# Substitutions in a minibinder against a halobacterial KEOPS Pcc1-like subunit

The target is the KEOPS complex Pcc1-like subunit from Halobacteria.

Target sequence: MSSHDATLEFDYETPSRAELVATSVAREIGEIDDERSRTILERDGSCVRIDIDAEDVVALRAALNTWFSLVDVAERAADAGEAVLTAQ

Starting binder sequence: PSRAFLILTLNIKGLTMTAYFDKDGTYIISDDDKTYEFDDDYRVATIADRMIYYMEQQIKKLEQ

This is the structural model for those sequences.
Amino acid sequence: MSSHDATLEFDYETPSRAELVATSVAREIGEIDDERSRTILERDGSCVRIDIDAEDVVALRAALNTWFSLVDVAERAADAGEAVLTAQ
Amino acid sequence: PSRAFLILTLNIKGLTMTAYFDKDGTYIISDDDKTYEFDDDYRVATIADRMIYYMEQQIKKLEQ
């Protein structure tokens, strides 16, 4: 029973913001993927899609928690950068 | 916030659940023939964990 999949679709206000987030989290795929889960990241315009395939529920839950954290950090970094640009 | 919405789809051993989170903190969770709408905390990781727990319980019943 290896049918444990998740799909995350994050939509952003602009394609540039989606690209920033996707680039930031893409660095982590090779460091996070282990023998029990695999992850594919894709970006299409303003949407970032993360597909996770895991061997069991424990691996799926762990991968999801990690990706939620990484995306949150990437989004906060993007927000901070924009705040600096608009603070003139 | 920087995100307009998030769609989370979980497939576990043949069961499927989908959650849609908008930018205002409202979310909808759908499974077979039921849809639930919530206007409480917008904590995606918490909702995802609850969805997995619910799916695990249903799967355990089916595997008897």

All structures and substitution effects described here come from computation, not from experiment.

## I7L, V44A, D49E and E56R

Together, I7L, V44A, D49E and E56R rank far worse than the starting design. Originally, binder I7 pairs its backbone with target E9, V44 and E56 lie against target F68 and V57, and D49 forms a salt bridge with target R61. The variant cannot be placed reliably on the target, so its contacts offer no explanation.

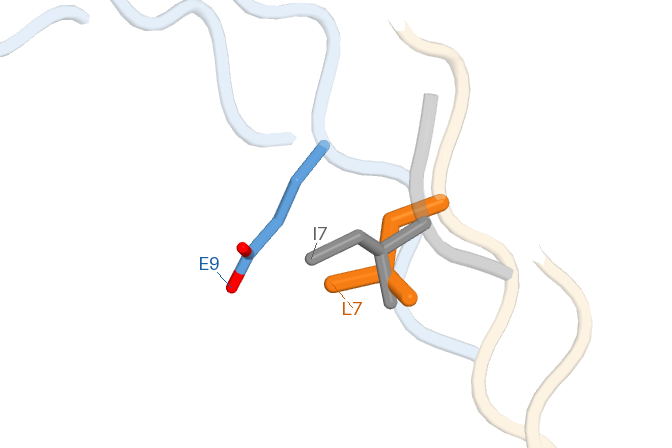
I7L near target E9, with the old side chain in gray, the new one in orange and target residues in blue. In every panel, a dashed line is a polar contact in that particular model; the text follows the consensus of the predictions, so the two can differ.

## S2D, I12L, M55T and Q58E

The step to S2D, I12L, M55T and Q58E also underperforms the start in silico, by a wide margin. Binder residue 12 trades target L60 for H4, suggesting that leucine fits this hydrophobic site differently from β-branched isoleucine. Position 2 only grazes the target, and positions 55 and 58 make no lasting contact in either form.

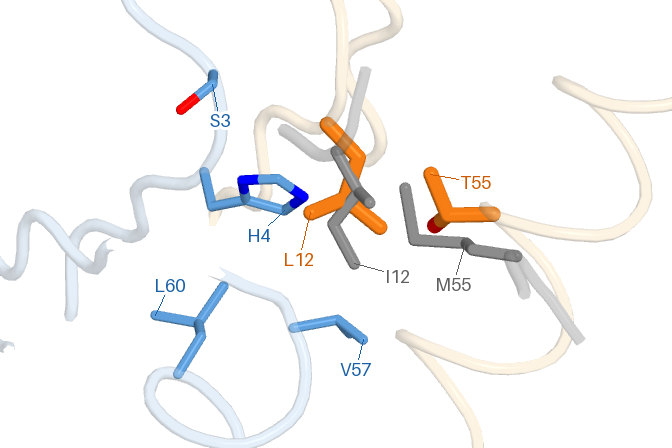
I12L and M55T, with target S3, H4, V57 and L60.

## F5M, L6R, D49G and I52K

With F5M, L6R, D49G and I52K, the design ranks far worse than the start. The pose shifts, and binder R6 gives up leucine's contact with target F10, pairing with target E75 but approaching the like-charged R17. Binder R3 loses its own bridge to E75, G49 cannot bridge to target R61, and M5 and K52 make only glancing contact.

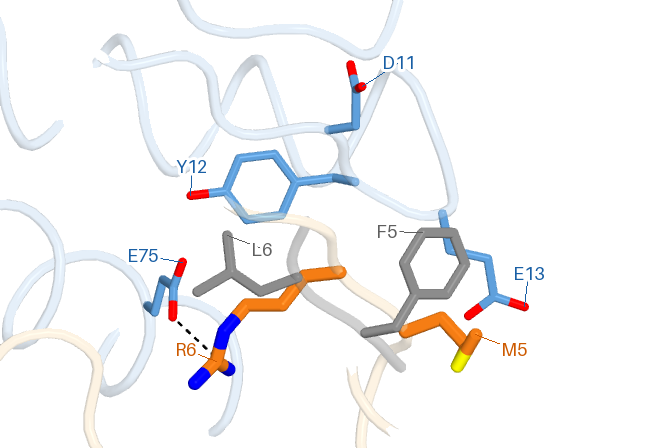
L6R and F5M, with target D11, Y12, E13 and E75 and the old binder superposed on the new pose.

## P1S, A4K, L15V and A48M

Combining P1S, A4K, L15V and A48M outperforms the start in silico and gives the best design so far. Binder K4 retains alanine's backbone hydrogen bond to target D11, adds a salt bridge to it, and lies along target Y12 and E13. The longer M48 reaches target L64, while binder S2 gains hydrogen bonds to target E13 and R17. Any of these may contribute; S1 and V15 have little or no contact.

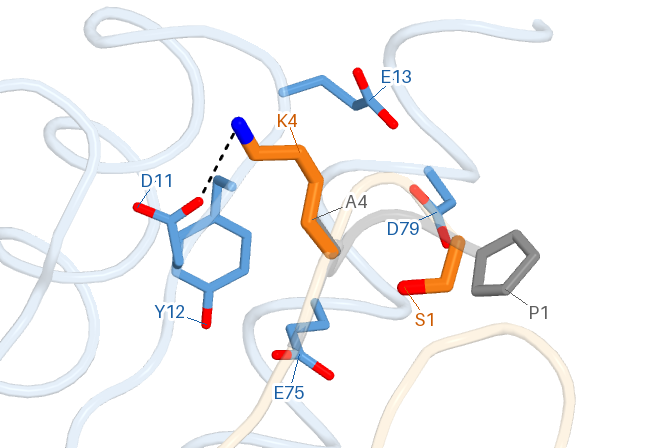
A4K and P1S, with target D11, Y12, E13, E75 and D79.

## S2G, F5L, L10D and I12A

Substituting S2G, F5L, L10D and I12A leaves the design ranking far worse than the best design so far. The strand pairing slips, with binder residue 5 bonding to target E9 instead of D11. A12 loses isoleucine's contact with target V57, and D10 puts a charge where leucine sat near target A6 and L64. Removing these hydrophobic side chains may loosen the register.

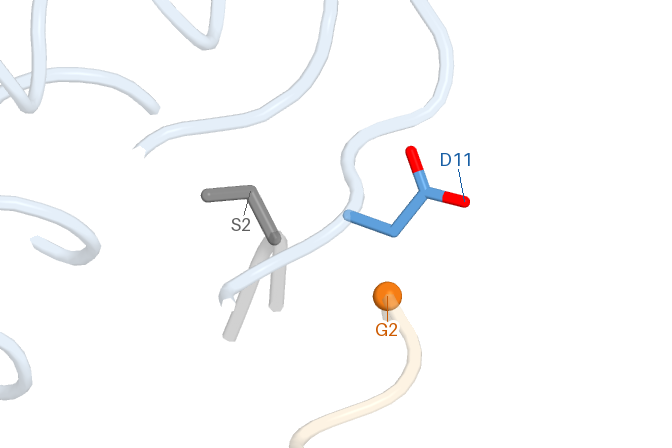
S2G and target D11, with the old binder superposed on the new pose.

## S2G, K4D, F5Q and K13E

S2G, K4D, F5Q and K13E leave the ranking essentially unchanged and are not kept. Binder G2 loses the hydrogen bond to target R17, and D4 forfeits the bridge to target D11 while nearing the like-charged E13. All four positions keep their backbone bonds, however, and binder E13 gains a hydrogen bond to target H4, so gains may offset losses.

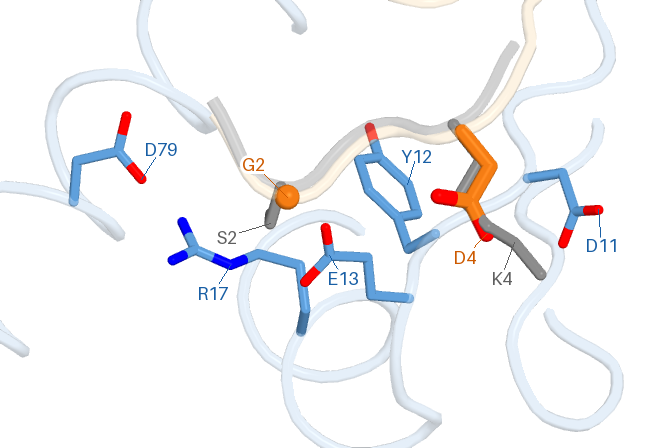
K4D and S2G, with target D11, Y12, E13, R17 and D79.

## F5A, N11S, I12V and V44I

The variant carrying F5A, N11S, I12V and V44I underperforms in silico. Binder A5 and S11 preserve their backbone pairing but lose side-chain contacts with target D11 and D5, respectively. V12 meets target H4 instead of V57, while I44 still touches target F68. The shorter strand side chains plausibly cover the target less well.

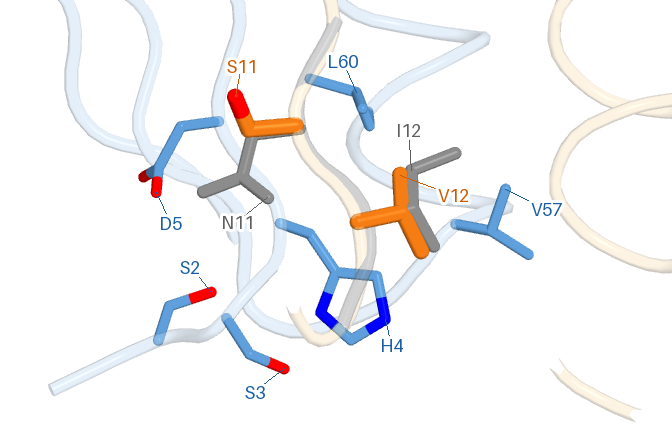
N11S and I12V, with target S2, S3, H4, D5, V57 and L60.

## F5Q and L8I

The pair F5Q and L8I ranks better and becomes the best design so far. Binder Q5 keeps the backbone bond to target D11, though not phenylalanine's side-chain contact, and I8 still meets target L8. Nearby, binder L10 gains target A6 and L64, and I12 regains target L60. Isoleucine favors β-strands and may seat this one better, but its effect is not separated from that of Q5.

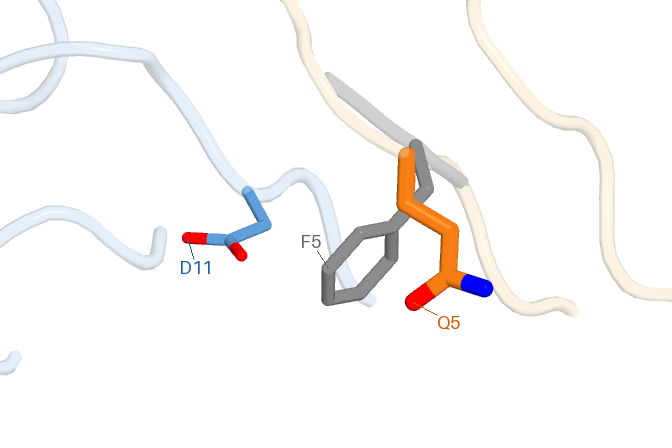
F5Q beside target D11.

## K4M, I12L, D49K and E56R

Introducing K4M, I12L, D49K and E56R makes the design rank worse than this new best. Binder M4 cannot form lysine's salt bridge to target D11, and L12 again exchanges target L60 for H4. K49 replaces attraction to target R61 with likely repulsion, while R56 stays against target V57.

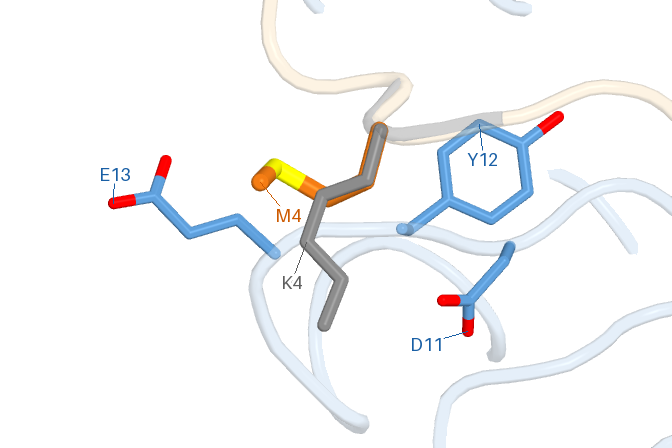
K4M, with target D11, Y12 and E13.

## S2G and D41P

In silico, S2G with D41P underperforms the best design so far. Binder G2 keeps its backbone bond to target E13 but loses target R17, and R3 leaves target F10. Position 41 has no stable contact either way. Since S2G also appears in a neutral step, proline's constraint on the binder loop may share responsibility.

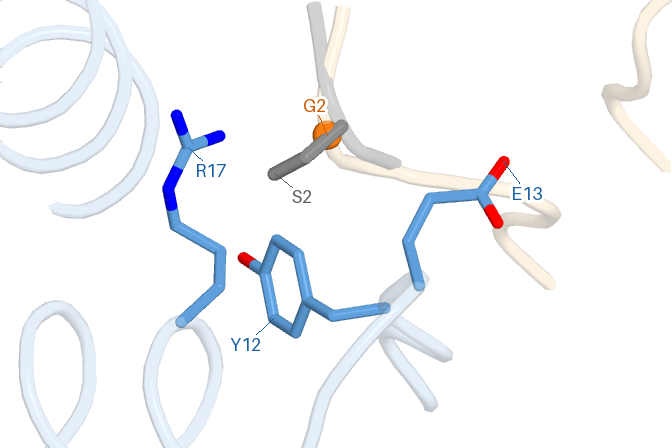
S2G, with target Y12, E13 and R17.

## L6M and M48R

A far worse ranking follows L6M and M48R. Binder M6 retains target F10 but loses F68. R48 keeps methionine's contacts with target L64 and F68 and adds a hydrogen bond to target N65, which may not repay the cost of placing a charge in a hydrophobic patch.

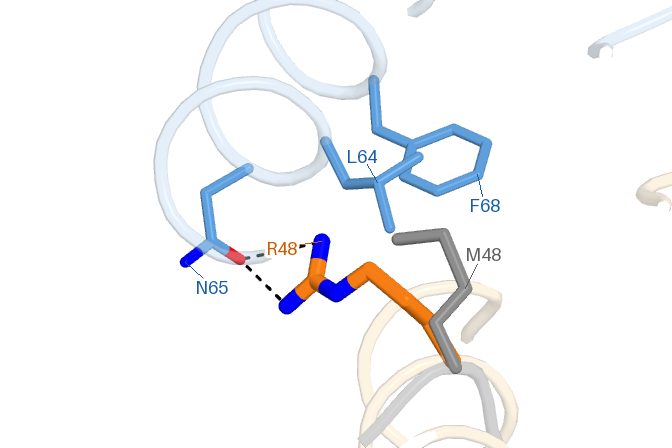
M48R, with target L64, N65 and F68.

## L6V, L10F, M48F and D49G

L6V, L10F, M48F and D49G together underperform heavily in silico. The shorter binder V6 misses target F68, and G49 abandons the bridge to target R61. F10 and F48 on the binder keep their predecessors' partners, but their bulk may displace the strand, since binder N11 loses its side-chain bond to target D5 and I12 loses target V57.

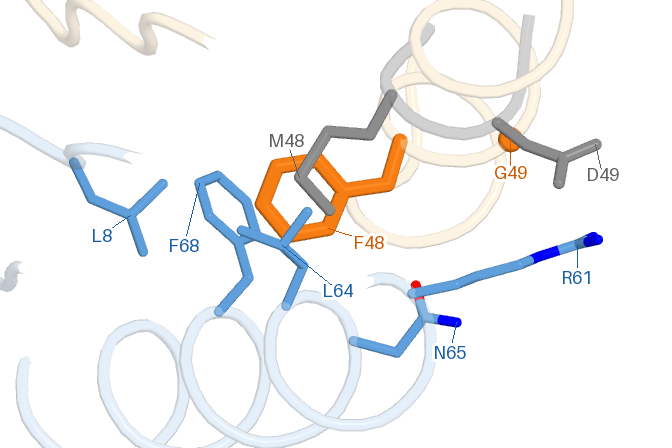
M48F and D49G, with target L8, R61, L64, N65 and F68.

## S2K and R3S

After S2K and R3S, the design ranks far worse. Binder R3 lies against target F10 and Y12 and bridges to E75, whereas serine meets only target E13. K2 swaps bonds to target E13 and R17 for a bridge to D79. Binder K4 also detaches from target D11, suggesting that this end of the strand frays.

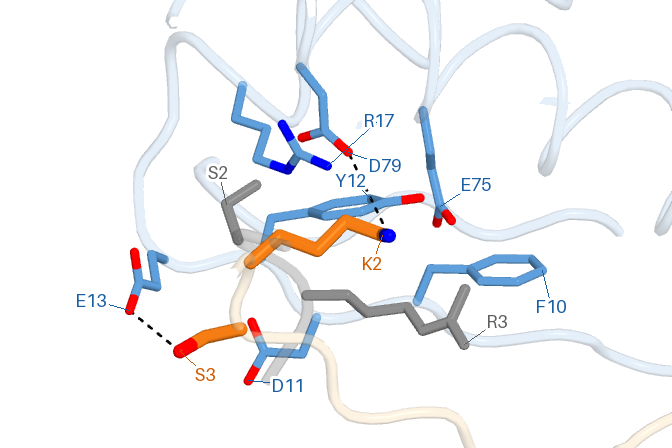
S2K and R3S, with target F10, D11, Y12, E13, R17, E75 and D79.

## S2E, R3K, K4M and I12F

The set S2E, R3K, K4M and I12F ranks far worse as well. Binder residues 2 to 4 lose nearly all contact, so in this setting lysine's charge does not reproduce arginine's hold on target E75. Binder F12 keeps target V57 and L60 and adds H4, but neighboring N11 loses its side-chain bond to target D5.

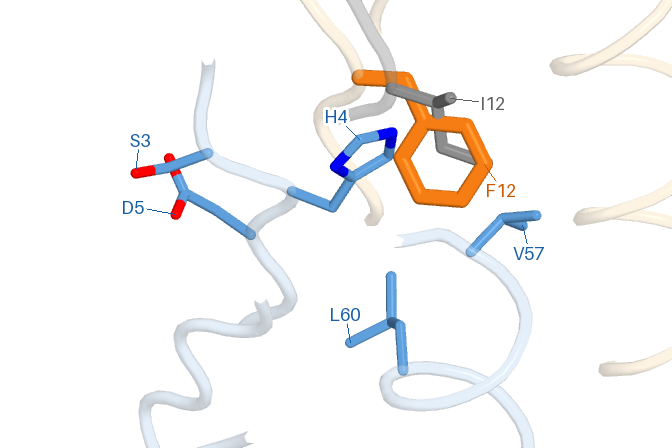
I12F, with target S3, H4, D5, V57 and L60.

## S1E, R3W, I7N and T9S

With S1E, R3W, I7N and T9S, the design underperforms in silico. Binder W3 covers target F10 and Y12 but cannot bridge to E75, and S2 loses target E13 and R17. E1 remains peripheral. N7 and S9 keep their backbone bonds to target E9 and T7, although both favor strands less than the residues they replace.

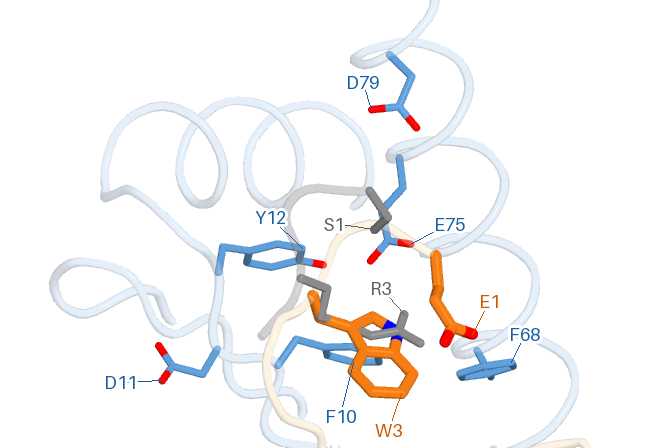
R3W and S1E, with target F10, D11, Y12, F68, E75 and D79.

## K4A, V15L, T16I and V44I

K4A, V15L, T16I and V44I rank worse than the best design so far. Binder A4 keeps only its backbone bond to target D11. Positions 15 and 16 remain out of steady contact. I44 still meets target F68, but binder L6 and L10 lose target F68 and L64, respectively, perhaps through altered packing.

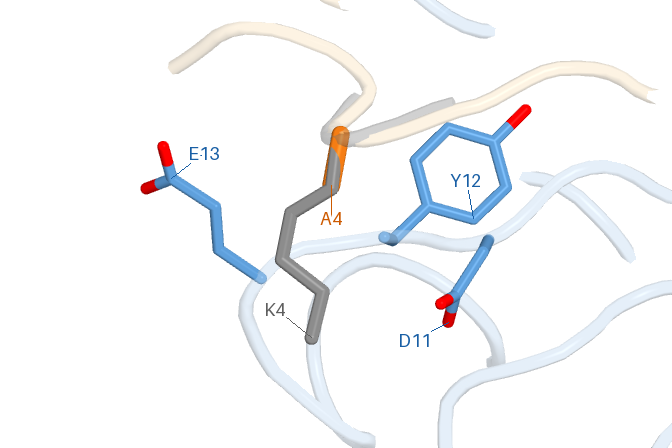
K4A, with target D11, Y12 and E13.

## The resulting design and the target's preferences

The best design overall carries P1S, A4K, F5Q, L8I, L15V and A48M. It ranks far better than the start, with a confidently predicted interface.

Final sequence: SSRKQLIITLNIKGVTMTAYFDKDGTYIISDDDKTYEFDDDYRVATIMDRMIYYMEQQIKKLEQ

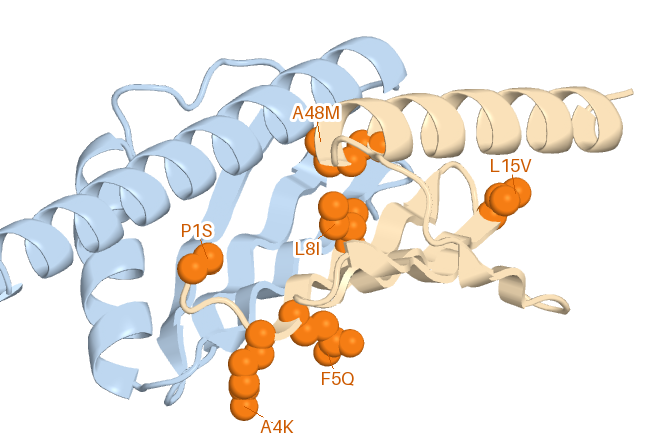
The final complex, with the target pale blue, the binder pale orange and side chains that differ from the start as orange spheres.

The predictions favor a binder strand whose backbone pairs along target S3 to E13. Its inward side chains are aliphatic: L6 against target F10 and F68, I8 against target L8, L10 against target A6 and L64, and I12 against target V57 and L60. On the binder helix, V44 and M48 extend this hydrophobic cover over target F68 and L64.

Polar residues complete the interface. Binder R3 combines contact with target F10 and Y12 with a bridge to E75, D49 pairs with target R61, and N11 bonds to target D5. Binder S2 and K4 suit target R17 and D11, though one variant loses both without an overall penalty, and position 5 accepts glutamine.

Because substitutions come in groups, individual preferences remain inferences. The predictions disfavor replacing binder R3, L6, I12 or D49, and placing charged or aromatic side chains at binder positions 10 and 48.